# Nanobody side-chain swaps at an acidic toxin surface

The nanobody covered a helical patch and an adjoining loop, rich in acidic side chains, on the toxin component of a toxin-antitoxin system from the Rhizobium/Agrobacterium group.

Target sequence: MTEKKVAHYPLEDVFACIDEDDVRATYTAYDGADDLGIETLDEMCEVIRKLTSGDLHKSMTTHADDTIWQDVYRPFIDATTQAYIKLTITNGLLIVSFKEK

Starting nanobody: DVQLVESGGGVVQPGGSLRLSCVASGYTFSELSFGWYRQAPGKEREKVAHISMRGKTNYADSAKGRFTISRDESKNTVYLQMNSLRPEDTAAYYCRAVIPQLDKEYWGQGTLVTVSS

Modelled complex:
């Protein structure tokens, strides 16, 4: 597993996937978002659309395949709540995790 | 197909309390998350409270400290306990259910709450 402090997938590419409705999410992401009161894929995308490079925590490869990168963002979604959002682009945007930090 | 039936609305004086109920049928209750929304005349519908499948609650700022959402698995019912009611809480209140993994939402018919002196 390898880590870096810059996004592997530029946010402009992430936003393009959203603009094209080329987005999906894992069950884990749906469950975590639901716990935050974020009830639909479109609502998850609204949060993701507001990400900036300053929200990036790290980028890392998966344990199973070190050629697959995942970008981790930790944005504040309101004054008191920080989210943990893990993204990858593989045939569109995949929201791997979406939960409270 | 999820069906939601709200009840418990009515007329109450400022400072009063009401409890809204939303009975859900047509799907496994434990696999639904729920929200309460409201719409005052001439305004957009707004979220008031949310409860996840795992019982995690979230509130709009206008509701915090006054309203409590809860779920009763044995009765397939979601509640909104509204305390310290104010005239600005006057609205039609709607129950919303979501099947999160399927990205599907369902709405009840609404129940009217009027807070007036």
């Amino acid at each position: 597993m390898t880590e870096k402090k810059v996004a592997h997938y530029p946010l402009e590419d992430v936003f393009a996937c959203i603009d094209e409705d080329d987005v999906r999410a894992t069950y884990t992401a749906y469950d975590g978002a639901d716990d935050l009161g974020i009830e639909t894929l479109d609502e998850m995308c609204e949060v993701i659309r507001k990400l900036t490079s300053g929200d990036l925590h790290k980028s890392m490869t998966t344990h199973a395949d070190d050629t697959i990168w995942q970008d981790v963002y930790r944005p504040f979604i309101d004054a008191t709540t920080q989210a943990y959002i893990k993204l990858t682009i593989t045939n569109g945007l995949l929201i791997v995790s979406f939960k409270e930090k | 197909d999820v069906q939601l039936v709200e009840s418990g609305g009515g007329v109450v004086q400022p400072g009063g309390s009401l409890r809204l109920s939303c009975v859900a049928s047509g799907y496994t209750f434990s696999e639904l998350s729920f929200g309460w929304y409201r719409q005052a005349p001439g305004k957009e519908r707004e979220k008031v409270a949310h409860i996840s499948m795992r019982g995690k609650t979230n509130y709009a700022d206008s509701a915090k400290g006054r309203f409590t959402i809860s779920r009763d698995e044995s009765k397939n019912t979601v509640y909104l306990q509204m305390n310290s009611l104010r005239p600005e809480d006057t609205a039609a209140y709607y129950c919303r259910a979501v099947i999160p993994q399927l990205d599907k939402e369902y709405w009840g018919q609404g129940t009217l709450v009027t807070v007036s002196s």

Numbering runs sequentially along each chain rather than by an antibody scheme. The patch comprised the target's Tyr27, Tyr30, Asp31, Asp34, Asp35, Leu36, Leu41 and Glu43 in helices, with Gly37, Glu39 and Thr40 in the loop. All structures and changes in binding came from a computational model that assessed predicted interfaces, and none was measured. Each step made swaps in the incumbent, the best nanobody so far, and was compared with it.

## Ser33→Arg + Val98→Arg

These swaps gave a large predicted loss. In CDR1, Arg33 traded serine's hydrogen bond to the target's Asp34 for salt bridges with Asp31 and Asp34, while Arg98 in CDR3 lay against Glu39 as valine had. The binder's Asp103, however, lost hold of the target's Thr40 and Leu41, suggesting that the added bulk disturbed the fit.

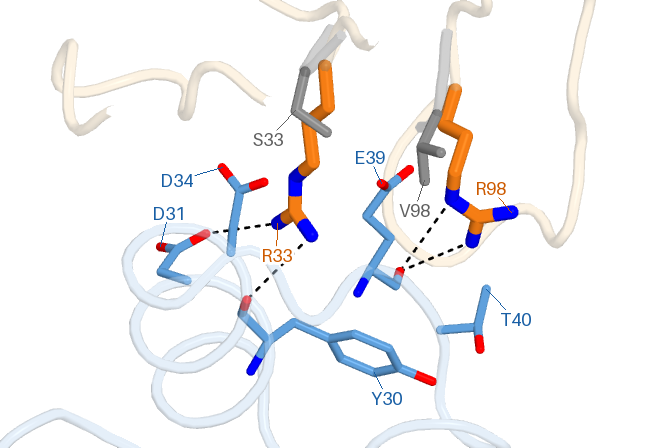
Ser33→Arg + Val98→Arg near the target's Asp31, Asp34 and Glu39, with old side chains gray, new ones orange and target residues blue. These views use one predicted model apiece and draw its polar contacts as dashes; some don't hold up in repeat predictions, and the text doesn't count them.

## Ser52→Arg + Gln101→His

A steep predicted loss followed, and the model could not place the nanobody reliably. Ser52 in CDR2 had nestled against the target's Asp34 and Asp35, hydrogen bonding to the latter, and Gln101 in CDR3 had touched Tyr27. Arginine may have been too long for the serine's site.

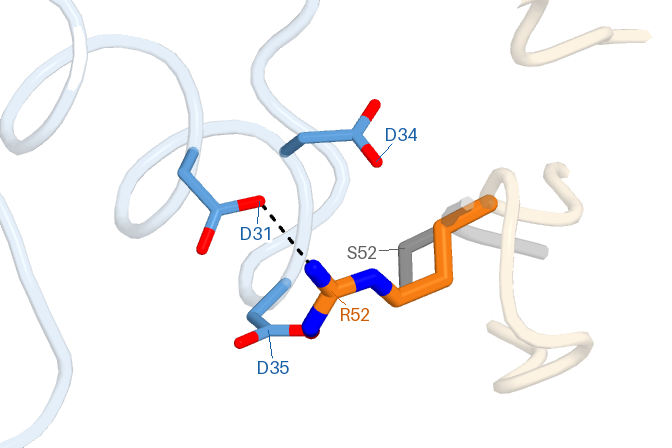
Ser52→Arg beside the target's Asp31, Asp34 and Asp35.

## Lys56→Arg + Gln101→Trp

Predicted binding was essentially unchanged, so the incumbent stayed. Arg56 in CDR2 kept lysine's contact with the target's Asp35 and added a salt bridge to its Glu100, while Trp101 spread from Tyr27 onto Tyr30. The extra contacts brought no evident benefit.

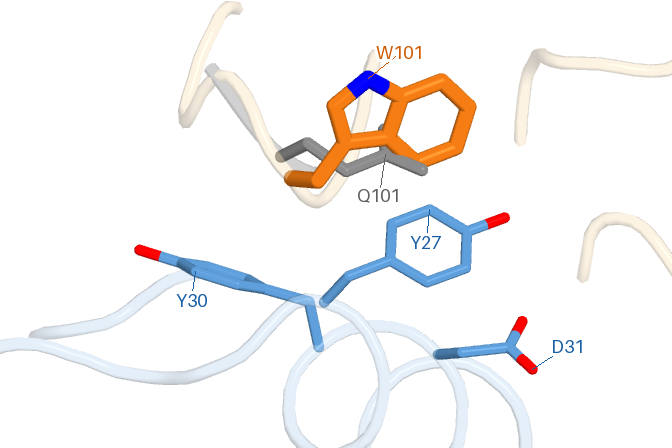
Gln101→Trp with the target's Tyr27, Tyr30 and Asp31.

## Ser33→His + Asn58→Arg

The pair produced a heavy predicted loss. His33 preserved the hydrogen bond to the target's Asp34. In CDR2, Arg58 shifted asparagine's backbone bond from the target's Asp35 to Leu36 and reached Asp78 and Thr81. The binder's Arg54 lost its bond to the target's Asp31 backbone, but the contacts scarcely explained so large a drop.

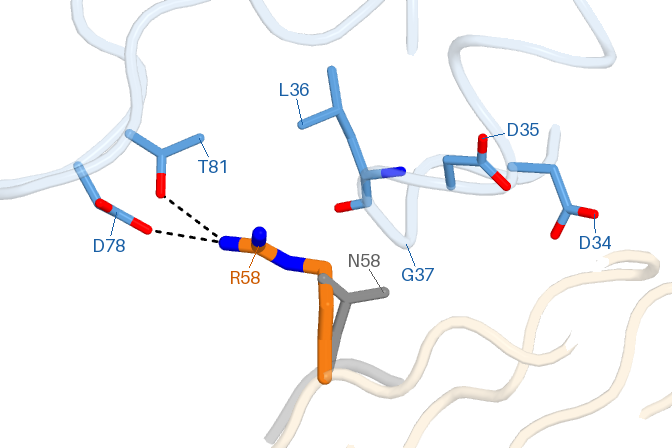
Asn58→Arg with the target's Asp35, Leu36, Asp78 and Thr81.

## Arg96→Ser + Gln101→Leu

Here the predicted loss was severe, with no dependable binding arrangement. Arg96 in CDR3 had formed salt bridges with the target's Glu39 and Glu43, which a short, neutral serine could not replace. Leucine at binder position 101, previously beside Tyr27, may also have contributed.

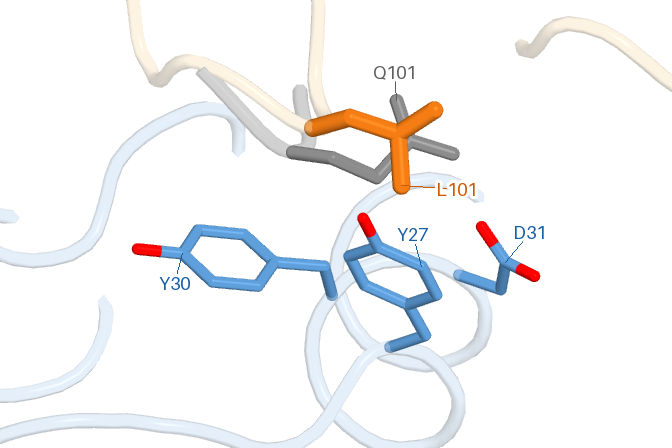
Gln101→Leu, overlaid on the earlier pose, near the target's Tyr27, Tyr30 and Asp31.

## Met53→Ile + Val98→Ile

A predicted gain made this variant the incumbent. Ile53 in CDR2 retained the backbone hydrogen bond to the target's Asp34, and Ile98 still rested on Glu39. The binder's Asn58 moved its backbone bond from the target's Asp35 to Gly37, and the binder's Asp103 gained contact with Tyr30. These branched hydrophobic side chains perhaps seated the loops better, though neither was tested alone.

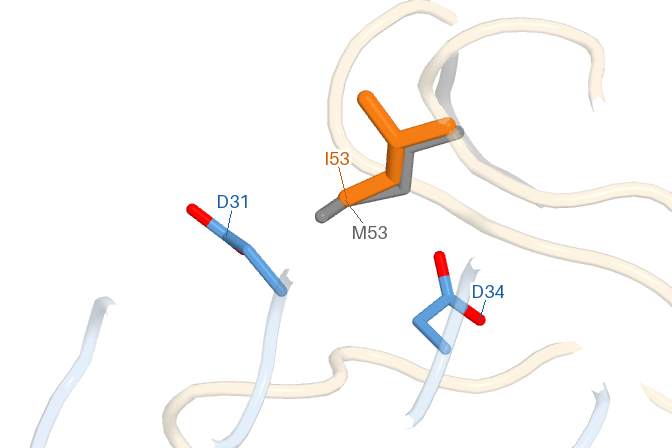
Met53→Ile near the target's Asp31 and Asp34.

## Glu31→Tyr + Gln101→Arg

Both swaps were carried forward after a predicted gain. Arg101 stayed against the target's Tyr27 and turned the incumbent glutamine's hydrogen bond with Asp31 into a salt bridge. Binder position 31, in CDR1, made no lasting contact before or after, although removing its negative charge may have helped near this acidic surface.

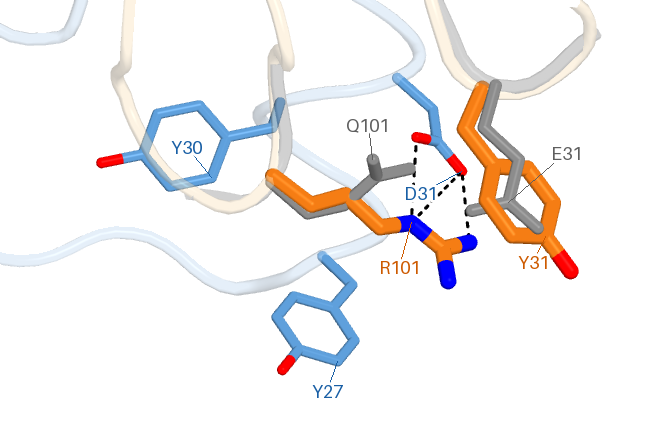
Glu31→Tyr + Gln101→Arg with the target's Tyr27, Tyr30 and Asp31.

## Pro100→Leu + Asp103→Lys

These CDR3 swaps incurred a large predicted loss. Leu100 extended proline's contact with the target's Asp34 to Tyr30 and Glu39. Lys103 touched the target's Leu41 but gave up aspartate's hydrogen bond to that backbone and its contact with Tyr30. Lysine cannot accept such a bond, and losing proline may have loosened the loop.

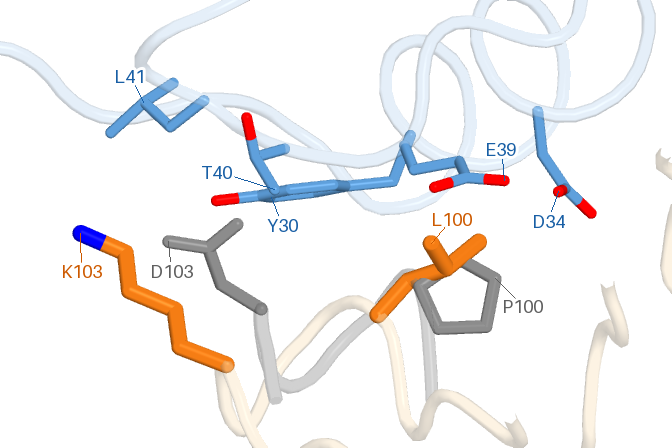
Pro100→Leu + Asp103→Lys with the target's Tyr30, Asp34, Glu39 and Leu41.

## Ser33→Tyr + Ser52→Arg

The result was a major predicted loss, leaving the nanobody's position uncertain. Both serines had hydrogen bonded to the target, Ser33 to Asp34 and Ser52 to Asp35. Their much larger replacements probably prevented that close approach.

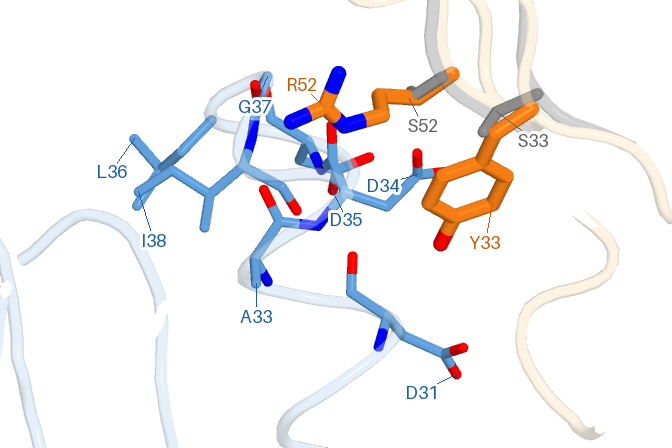
Ser33→Tyr + Ser52→Arg, overlaid on the earlier pose, near the target's Asp34 and Asp35.

## Ser33→Asp + Arg96→Met

This combination brought a sharp predicted loss and no trustworthy complex. Aspartate put a negative charge where serine had bonded to the target's Asp34, and methionine removed the charge that had paired with Glu39. Either could have spoiled the electrostatic match.

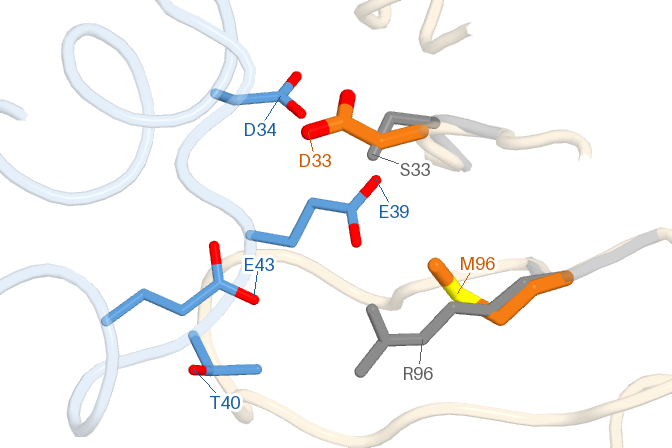
Ser33→Asp + Arg96→Met, overlaid on the earlier pose, near the target's Asp34, Glu39 and Glu43.

## Arg54→Tyr + Pro100→Ser

The model predicted a large loss. Tyr54 in CDR2 hydrogen bonded to the target's Asp31 but abandoned arginine's salt bridge with Asp35. Ser100 still touched the target's Asp34, while the binder's Asp103 slipped off Tyr30, possibly because CDR3 was less rigid without proline.

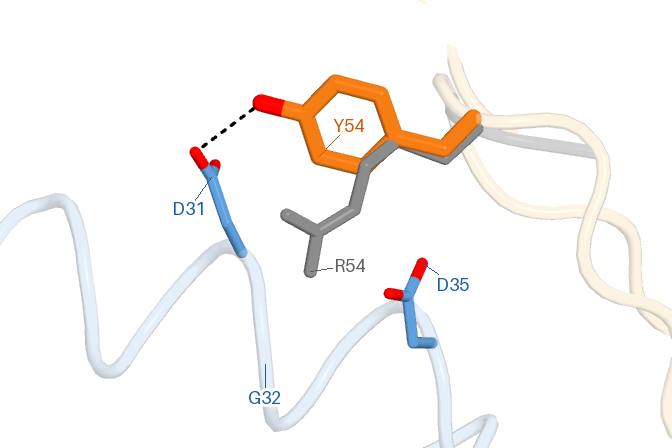
Arg54→Tyr beside the target's Asp31 and Asp35.

## Asn58→His + Arg101→Tyr

A substantial predicted loss resulted. His58 bonded to the backbone of the target's Asp35 instead of Gly37. Tyr101 lay across the target's Tyr27, Tyr30 and Asp31 but reduced the salt bridge to a hydrogen bond, and the binder's Pro100 left Asp34. Broader aromatic contact apparently did not compensate.

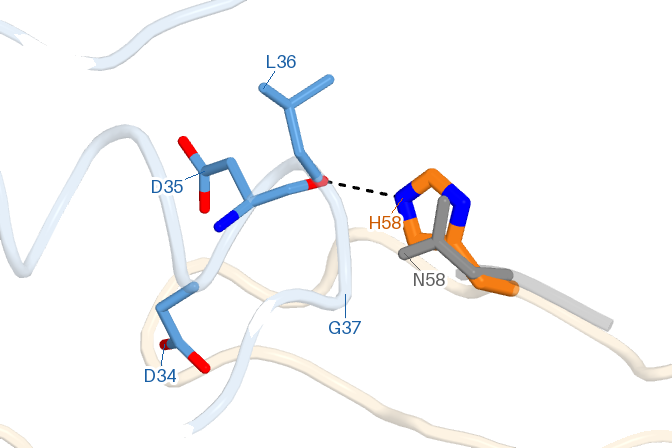
Asn58→His with the target's Asp35, Leu36 and Gly37.

## Pro100→Trp + Arg101→Glu

For this pair the predicted loss was large. Trp100 covered the target's Tyr27, Tyr30, Asp31 and Asp34, far more than proline had, yet the binder's Asp103 lost both Tyr30 and the Leu41 backbone. Glu101 kept touching the target's Tyr27 but forfeited the salt bridge to Asp31, which it would be expected to repel.

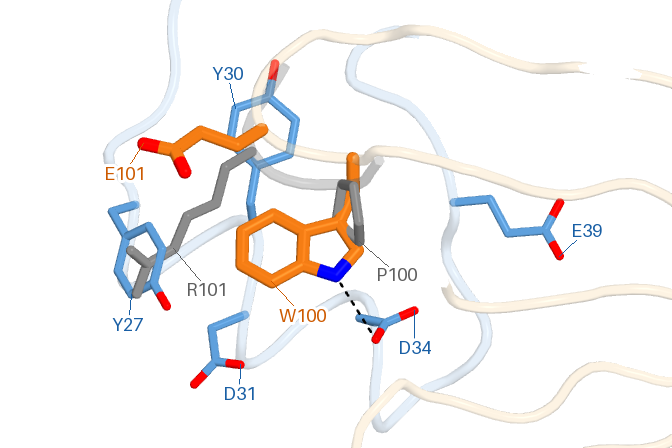
Pro100→Trp + Arg101→Glu with the target's Tyr27, Tyr30, Asp31 and Asp34.

## Ser52→Leu + Asp103→Glu

The swaps led to a severe predicted loss, and no convincing placement emerged. Leucine lacked the hydroxyl that had bonded to the target's Asp35. Glutamate preserved aspartate's charge, but its extra length may have misaligned the bond to the target's Leu41 backbone.

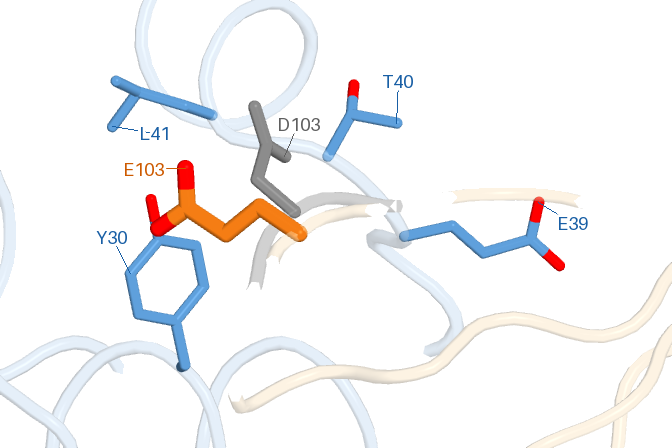
Asp103→Glu, overlaid on the earlier pose, near the target's Tyr30, Thr40 and Leu41.

## Ser52→Met + Pro100→Asp

A deep predicted loss came with an unresolved binding orientation. Methionine, like arginine and leucine, was probably too large for the serine's place against the target's Asp34 and Asp35. Asp100 also put a carboxylate where proline had met Asp34.

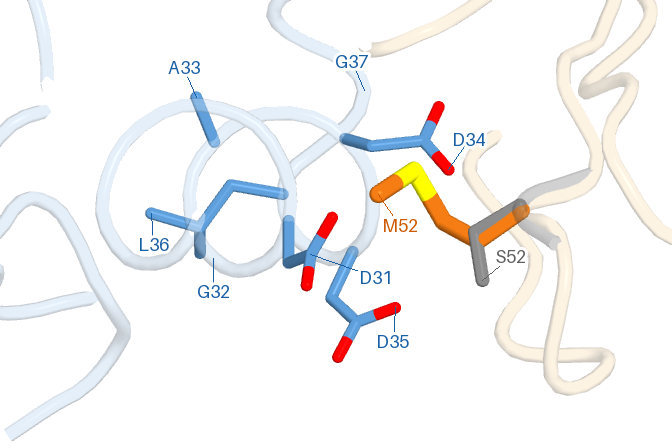
Ser52→Met, overlaid on the earlier pose, near the target's Asp34 and Asp35.

## Arg54→Ser + Arg96→Lys

The variant earned a predicted gain and replaced the incumbent. Ser54 gave up arginine's bond to the target's Asp31 backbone and exchanged the Asp35 salt bridge for a hydrogen bond. Lys96 preserved the salt bridge with Glu39, against which the binder's framework Tyr37 now also rested. Shorter side chains may have allowed a closer fit, and a charge at binder position 54 was evidently dispensable.

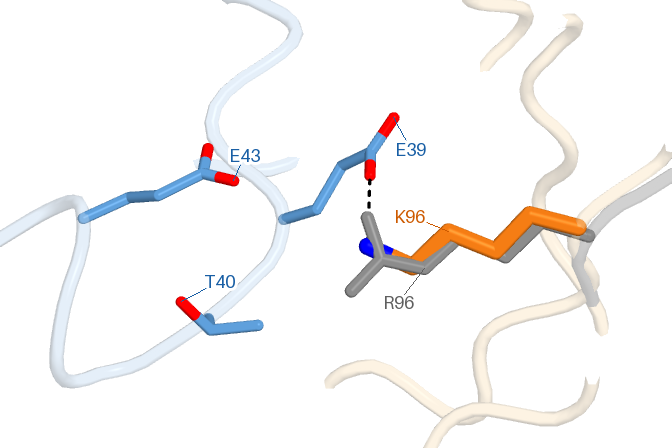
Arg96→Lys with the target's Glu39, Thr40 and Glu43.

## The resulting design and the target's preferences

The best design carried Glu31→Tyr + Met53→Ile + Arg54→Ser + Arg96→Lys + Val98→Ile + Gln101→Arg. It showed a large predicted gain over the starting nanobody, with a confidently modelled interface.

Final nanobody: DVQLVESGGGVVQPGGSLRLSCVASGYTFSYLSFGWYRQAPGKEREKVAHISISGKTNYADSAKGRFTISRDESKNTVYLQMNSLRPEDTAAYYCKAIIPRLDKEYWGQGTLVTVSS

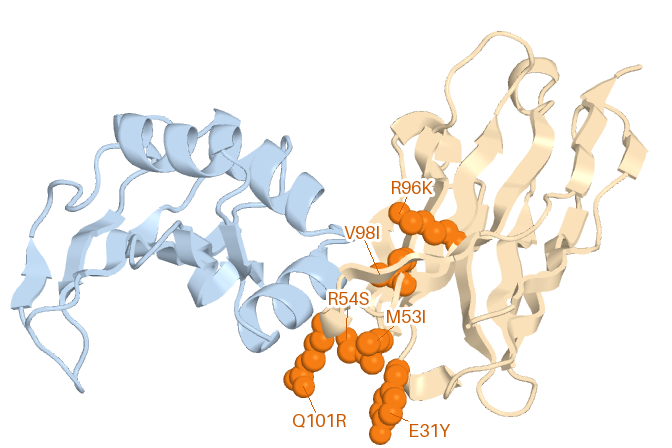
The final complex, with the target pale blue, the binder pale orange and side chains that differ from the start as orange spheres.

Because swaps came in pairs, preferences at single positions remained inferences. Around the target's Asp34 and Asp35, the predictions favored small hydrogen-bonding side chains, namely the binder's Ser33, Ser52 and Ser54, alongside His50 and the backbone of Ile53. At the target's Glu39 they favored positive charge from Lys96 and framework Lys47, which also paired with Glu43, supported by a hydrogen bond from Tyr37 and hydrophobic contact from Ile98. The binder's Arg101 suited the target's Tyr27 and Asp31, while its Asn58 and Asp103 bonded to target backbone at Leu36, Gly37 and Leu41.

The predictions argued against enlarging binder positions 33 and 52, neutralizing position 96, replacing Asn58, Pro100 or Asp103, and placing acids opposite the target's aspartates. Acidic as the surface was, extra arginines and broader contact did not reliably help, and the model favored positive charge only where it appeared to fit without displacing its neighbors.